Side-chain replacements in a minibinder against a Streptomyces acetyltransferase

The target was a GCN5 family acetyltransferase from Streptomyces.

Target sequence: MHLDPMVFRFTASGPSADTAFTRHAAEDGDRPADPFARRADLTKVGRVTVVRDRSALGPVIAGYFNASAPSSVPYGAALDEDDADWLADRLIEEDAPCVRSGGAGALLLKPTGAEPTWLFFGWSTPRG

Starting minibinder sequence: SLLEEWRRRARELERELEELLESGRASPEEIEAAAARVKAAYRVIRVLRRIYYGSYDEDADDDV

A model of the two together, with the target as the first chain:
Amino acid sequence: MHLDPMVFRFTASGPSADTAFTRHAAEDGDRPADPFARRADLTKVGRVTVVRDRSALGPVIAGYFNASAPSSVPYGAALDEDDADWLADRLIEEDAPCVRSGGAGALLLKPTGAEPTWLFFGWSTPRG
Amino acid sequence: SLLEEWRRRARELERELEELLESGRASPEEIEAAAARVKAAYRVIRVLRRIYYGSYDEDADDDV
């Protein structure tokens, strides 16, 4: 069987990125596979990497965040969803280490509830 | 391909944003507008990735 990887991208809540990912992957695994609308197999994701250093994406990204939030931004800060989407797409397009070799990247979002919310992204093989 | 064209456009828009940031003369509104255009281009790339990879999986001749 020859399977090309599929992109995945979702938000999930949990006290850590690992817990949030695992919880969501279990919930997704309980949903039936749909051969006409295939989804990435999240059980094949072997690690989750929290992306904290935005300057690693280059001077445009670092410059934008510095201009928007003077002095406070470069690491670990919670993001609005639009900024997080942009970073996730950049990391996917660059095949960054966080999404290579069966990994998922995670970005912390601004709080929307009692638990932290994370944006997960990466590649995995399609579900059956 | 359409995906490659939008990748080029996203790079062009990032260069425009970079130029505004480097000038030191852009207003916050100008910076946010340029960033919004970059974000919009990446949203198109996201849709096209889904189409290209989804269509590819439906034609799985190699499975048999």

All structures and effects on binding described here came from computation, and none was measured.

The first step, R49→Q in the binder's second helix, was predicted to destabilize the complex. The arginine had formed salt bridges with target D89 and E93 and lain against target I92 and W123, whereas the shorter, neutral glutamine made no lasting contact. Binder R7 also lost its bridge to target E93, although binder R11 gained one. Reach and positive charge both probably mattered beside this acidic patch. The starting design remained the parent sequence, the best design so far and the basis for the next step.

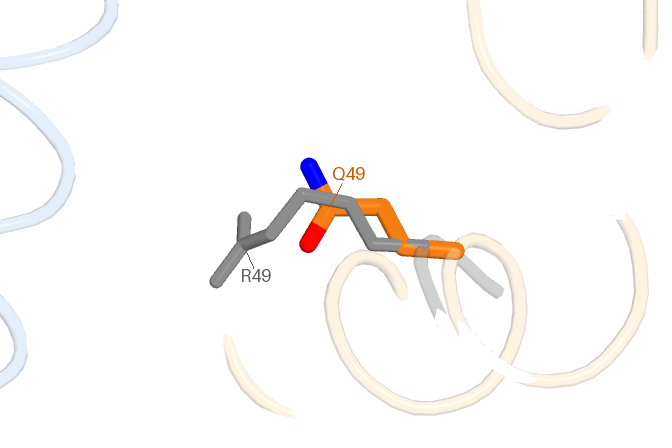
R49→Q is shown with the old side chain in gray and the new one in orange; target residues, blue in the close-ups, were too distant to be drawn here. In every panel, a dashed line is a polar contact in that particular model; a bond that most other predictions lack is treated as absent in the text.

Computed binding went down with R7→I + E14→K + E32→D. The binder adopted a different pose, in which position 7 had exchanged its salt bridge to target E93 for contact with target V7. Binder E14 had paired with target R90, but lysine set a like charge beside it. Binder E32 had hydrogen-bonded to target Y64 and S68, while the shorter aspartate only grazed Y64. Any of these changes could have contributed.

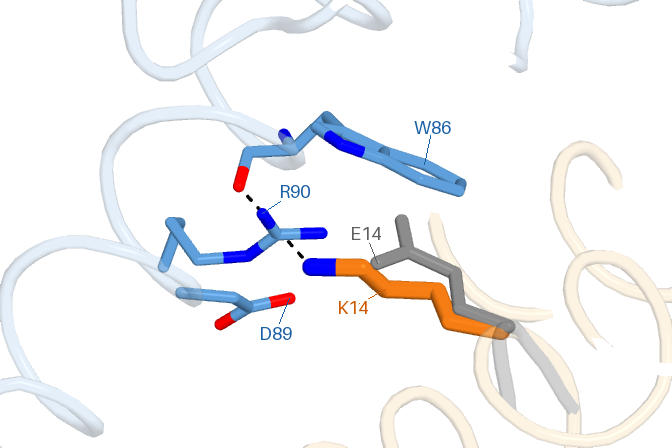
E14→K is shown with target W86, D89 and R90.

The combination R7→H + D57→L + E58→F was predicted to be harmful. Histidine still reached target E93, but through a hydrogen bond and packing in place of the salt bridge. In the binder's tail, L57 found target A37, while F58 had no consistent partner. The pose shifted, separating binder I45 from target E93 and binder R49 from target W123. The added hydrophobic surface apparently did not offset these losses.

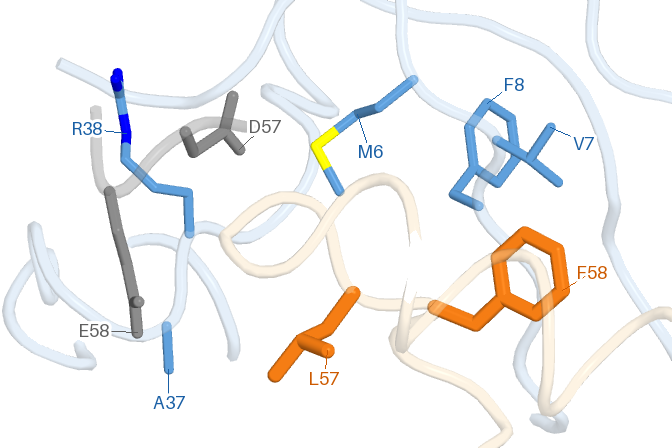
D57→L + E58→F are shown with target M6, V7, F8, A37 and R38.

V38→P, in the second helix, was predicted to stabilize the complex. Valine had rested against target W86, which proline scarcely reached. Elsewhere, however, binder E14 gained a hydrogen bond and packing with that tryptophan, and binder E58 gained a hydrogen bond to target H24. Proline lacks the amide hydrogen needed for regular helical bonding and is usually costly within a helix. Here it may have adjusted how the helices sat around W86, since its own contacts did not explain the gain. This variant became the parent sequence.

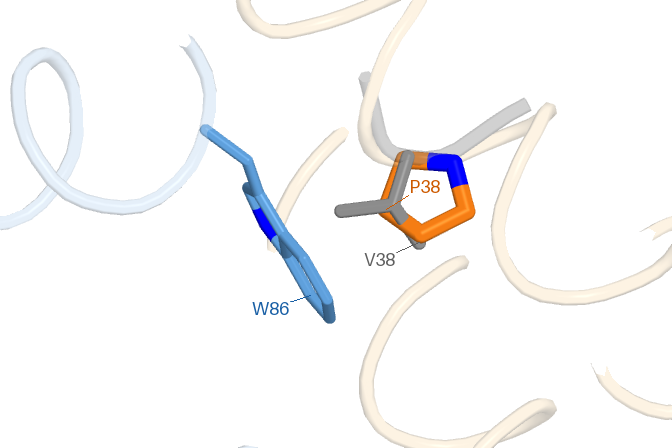
V38→P is shown beside target W86.

With R7→G in the first helix, computed binding fell steeply. The arginine had formed a salt bridge with target E93, and the variant could not be placed reliably on the target, so its contacts were unknown. Glycine removes the charged side chain and also tends to loosen helices, and either effect could have been responsible.

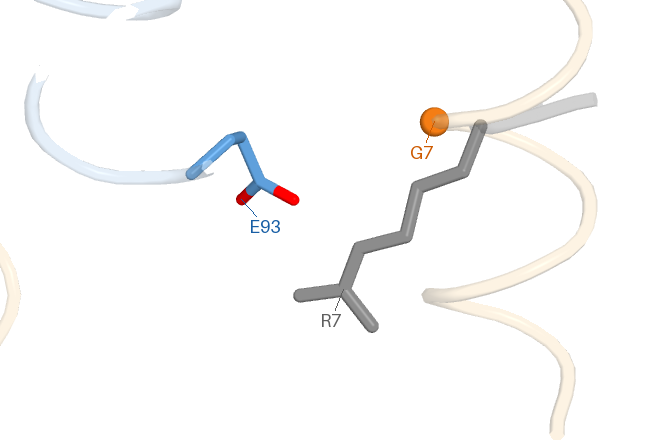
R7→G is overlaid on the parent's pose beside target E93.

The replacement V64→E, at the binder's C terminus, was predicted to be harmless, leaving computed binding about level. Neither residue engaged the target consistently. The hydrogen bond between binder E58 and target H24 disappeared, which suggested that it had contributed little. The parent sequence was kept, with its valine.

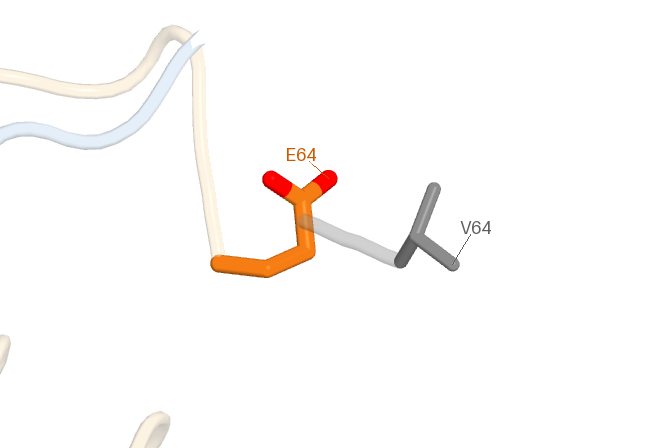
V64→E is shown with no target residue near enough to be drawn.

E18→K + K39→R + D62→E was predicted to destabilize the complex severely. In the parent, binder E18 had lain against target P59 and V60, and binder D62 had lacked a regular partner. Binder K39 had been closely engaged, hydrogen-bonding to target Y64, pairing with D83 and touching D82 and W86. Arginine preserves the charge, but its broad guanidinium group may not have suited that site. With no dependable pose for the variant, this could not be separated from the charge reversal at binder position 18.

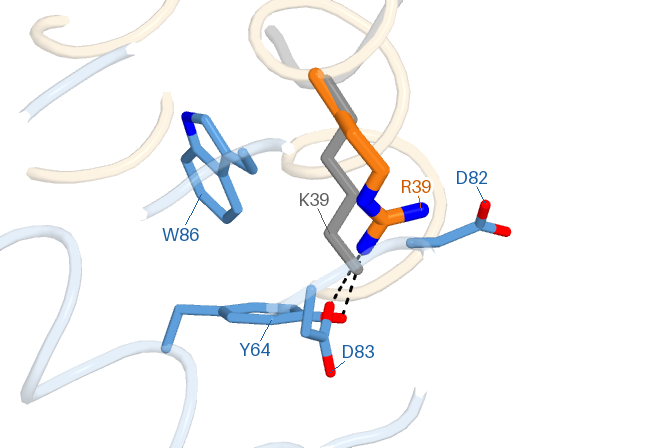
K39→R is shown among target Y64, D82, D83 and W86.

The next step, L17→F + E18→D + E32→A, sent computed binding far down. Binder L17 had covered target V60 and W86, whereas phenylalanine met I61, Y64 and W86. Binder position 18 moved from target P59 and V60 to V60 and I61. Alanine at position 32 gave up the hydrogen bond to target Y64, which also lost its hydrogen bond from binder K39 and its contact with binder A35. Disruption around this tyrosine was a plausible cause, though no single replacement could be blamed.

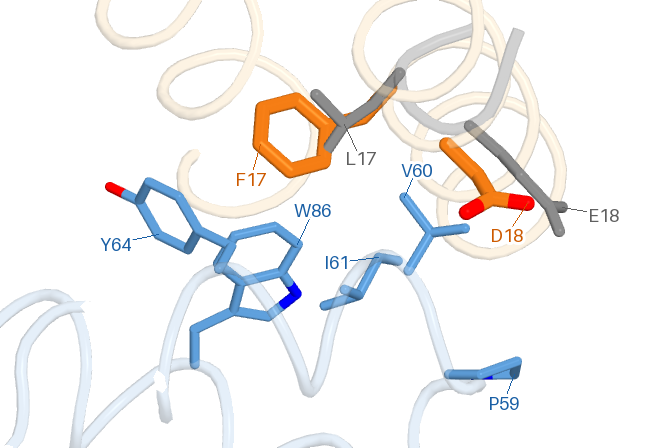
L17→F + E18→D are shown with target P59, V60, I61, Y64 and W86.

On its own, Y42→R was predicted to be very harmful. From the middle of the second helix, the tyrosine had spanned target W86, D89, R90 and E93. No trustworthy arrangement emerged for the variant. Although acidic neighbours might seem to invite arginine, this site probably needed a broad aromatic ring, and target R90 may have repelled the added charge.

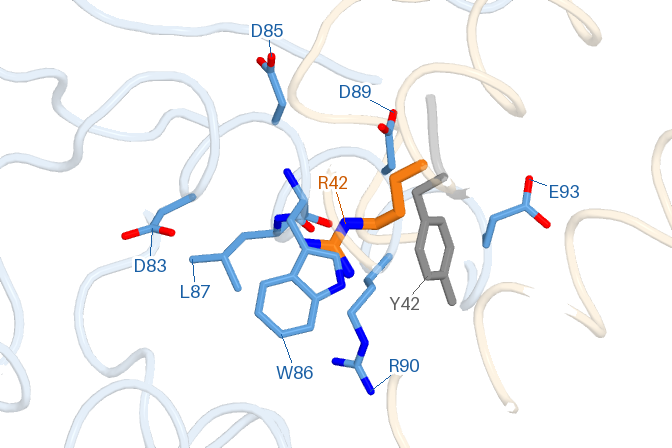
Y42→R is overlaid on the parent's pose, with target residues including W86, D89, R90 and E93.

For R7→Y + R49→W + Y53→W, the prediction was a strongly destabilized complex. Binder Y7 still touched target E93, and binder W49 lay against target V7 and W123, but the arginines' salt bridges to target D89 and E93 were gone. Binder Y53 had brushed target P5, M6 and V7, whereas tryptophan held no stable contact. Aromatic bulk seemed a poor substitute for complementary charge in this region.

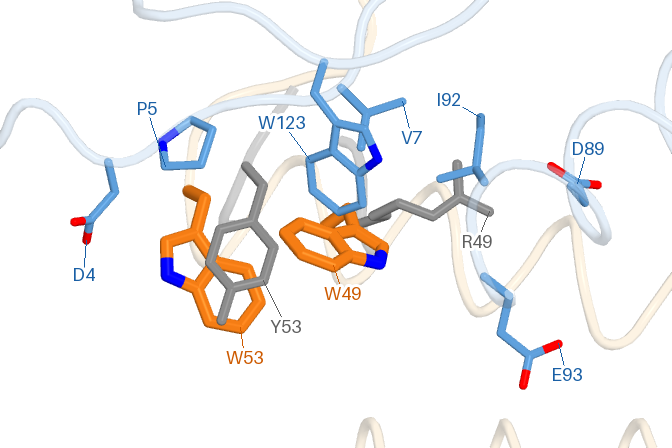
R49→W + Y53→W are shown with target residues including V7, D89, E93 and W123.

Computed binding dropped sharply after L21→I + K39→F + E58→Q. Phenylalanine lay against target D82, D85 and W86, but could reproduce neither the lysine's salt bridge to target D83 nor its hydrogen bond to Y64. Binder E32 lost its hydrogen bond to that tyrosine too, and position 21 moved from target G63 and Y64 to V60, I61 and Y64. In the tail, Q58 traded contacts with target H24 and R31 for hydrogen bonds to the target backbone at R9 and A40. The new contacts apparently could not make up for the lost ones.

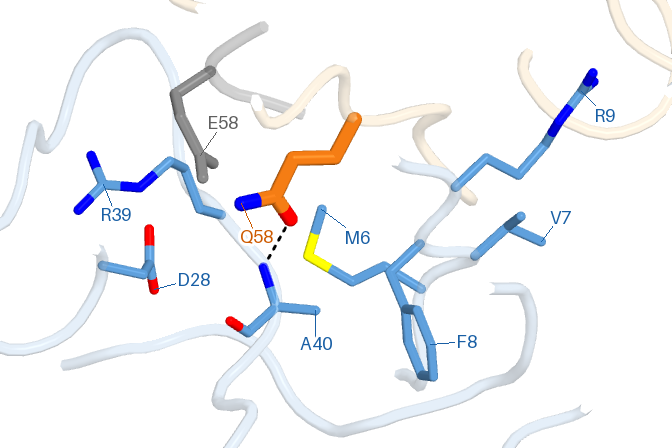
E58→Q is shown with target residues including R9, D28, R39 and A40.

R7→Y + A35→Q + V64→T was predicted to do considerable harm. The variant had no reliable pose, leaving only the parent's contacts as a guide. Tyrosine could not maintain the salt bridge to target E93, and glutamine may have crowded target Y64, against which the small alanine had fitted. The binder's terminal position was a less likely cause, having already tolerated glutamate.

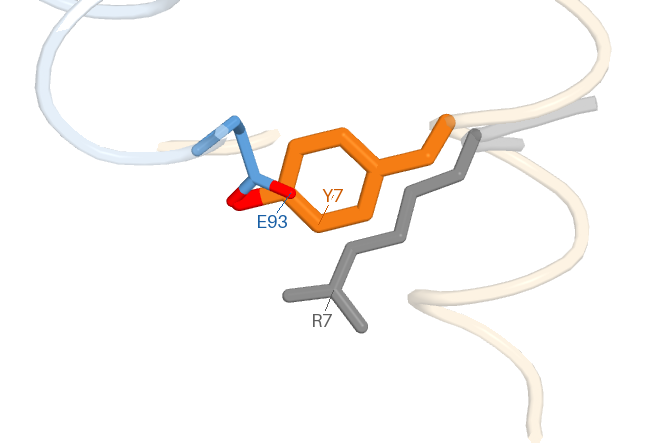
R7→Y is overlaid on the parent's pose next to target E93.

Introducing E14→D + P38→F + Y53→W lowered computed binding greatly. Aspartate kept the salt bridge to target R90 but lost the glutamate's packing and its hydrogen bond to target W86. Binder F38 made fuller contact with W86 than proline had, while binder L17 lost its contact there and binder E32 left target Y64. Binder W53 touched target D4. The shorter acid and the bulky phenylalanine may each have disturbed the fit around W86.

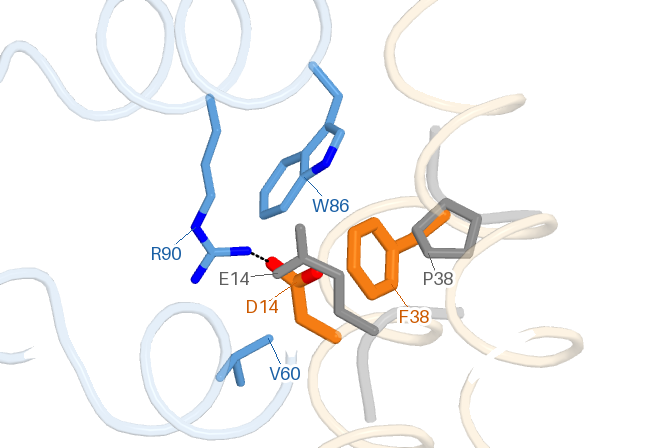
E14→D + P38→F are shown with target V60, W86 and R90.

Computed binding went up with E18→L + V44→T + S55→P. Leucine retained the glutamate's contacts with target P59 and V60, a nonpolar patch that plausibly suited it better. Proline settled against target M6 and R38, which serine had only skimmed, and binder position 44 had no persistent contact before or after. The pose shifted, and binder R49 lost its bridge to target D89, while binder E58 left both target H24 and the like-charged D28. The gain could not be assigned to one replacement, and all three entered the parent sequence.

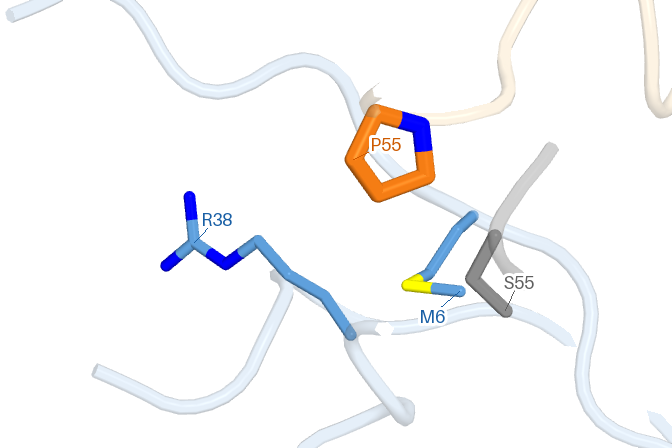
S55→P is shown with target M6 and R38.

The single replacement I45→N was predicted to be harmful. Isoleucine had leaned on target E93, whereas asparagine found no regular partner. As the pose shifted, binder Y42 and R49 also lost their interactions with E93. Binder R11 gained a bridge to it but came close to the positive target R90. The isoleucine therefore probably helped to hold its neighbours in place around E93.

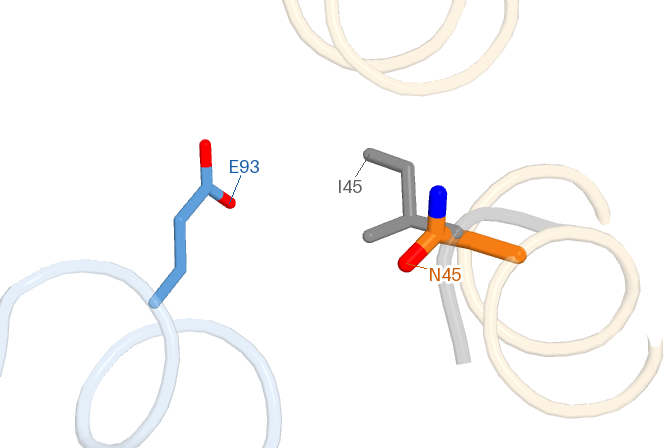
I45→N is shown beside target E93.

Together, A35→Y + I45→F + R46→V were predicted to destabilize the complex greatly. No credible pose was obtained. The large rings may have overfilled the spaces where binder A35 had met target Y64 and binder I45 had met target E93. Valine removed a like charge from beside target R9, but it also could not form the arginine's salt bridge to target D89.

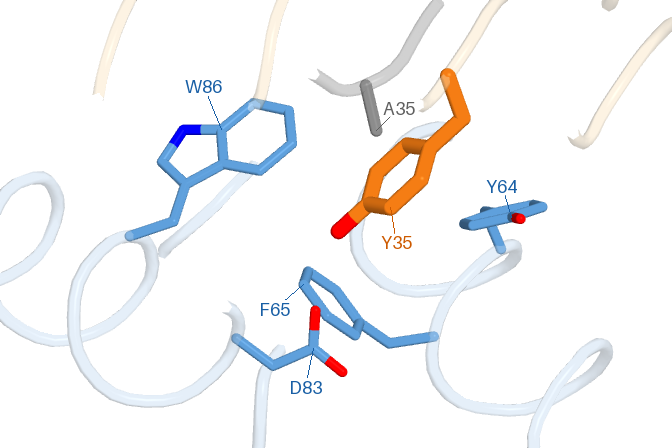
A35→Y is shown with target Y64, F65, D83 and W86.

With L18→G + Y42→Q + E58→P, computed binding went down by a wide margin. Glycine hardly reached target V60, where leucine had covered both P59 and V60. Glutamine touched target W86 and R90 and hydrogen-bonded to E93, but lacked the tyrosine's contact with D89. Binder position 58 remained unengaged. In the shifted pose, binder E14 lost its hydrogen bond to target W86 and its packing with V60 and R90. Reduced packing from both helices was a likely explanation, and the parent sequence was retained.

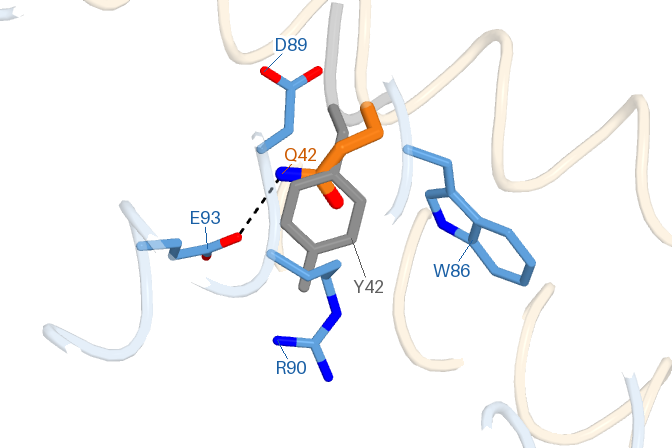
Y42→Q is shown with target W86, D89, R90 and E93.

The best design overall carried E18→L + V38→P + V44→T + S55→P. It was predicted to bind far better than the starting design, and its interface was modelled with confidence.

Final sequence: SLLEEWRRRARELERELLELLESGRASPEEIEAAAARPKAAYRTIRVLRRIYYGPYDEDADDDV

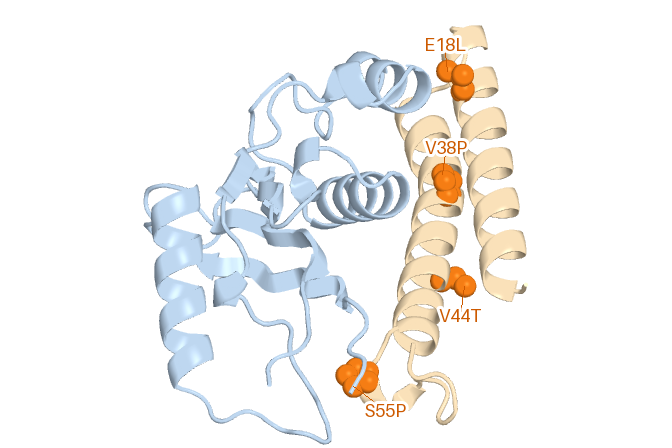
The whole final complex is shown with the target in pale blue, the binder in pale orange and the side chains that differ from the start as orange spheres.

The predictions favored a binder that fitted closely around target Y64 and W86 and complemented the charges beside them. Leucines at binder positions 17, 18 and 21, with I31 and a small A35, covered the target surface from P59 to Y64, while binder E32 and K39 hydrogen-bonded to Y64. Along the target's acidic helix, the preferred binder residues were lysine at 39 for D83, arginine at 46 for D89, and arginines at 7 and 49 for E93. Binder E14 linked target W86 and R90, and aromatic Y42 and aliphatic I45 supplied packing alongside it.

Single replacements gave the clearest support for binder R7, P38, Y42, I45 and R49, whereas the other preferences, including L18 and P55, rested on combined replacements or modelled contacts. The predictions argued against removing or reversing the paired charges, shortening the hydrogen-bonding glutamates, making binder positions 42 or 45 more polar, and adding bulk at positions 17, 35 or 38. Contacts gained in the tail did not rescue variants that had replaced binder R7 or K39.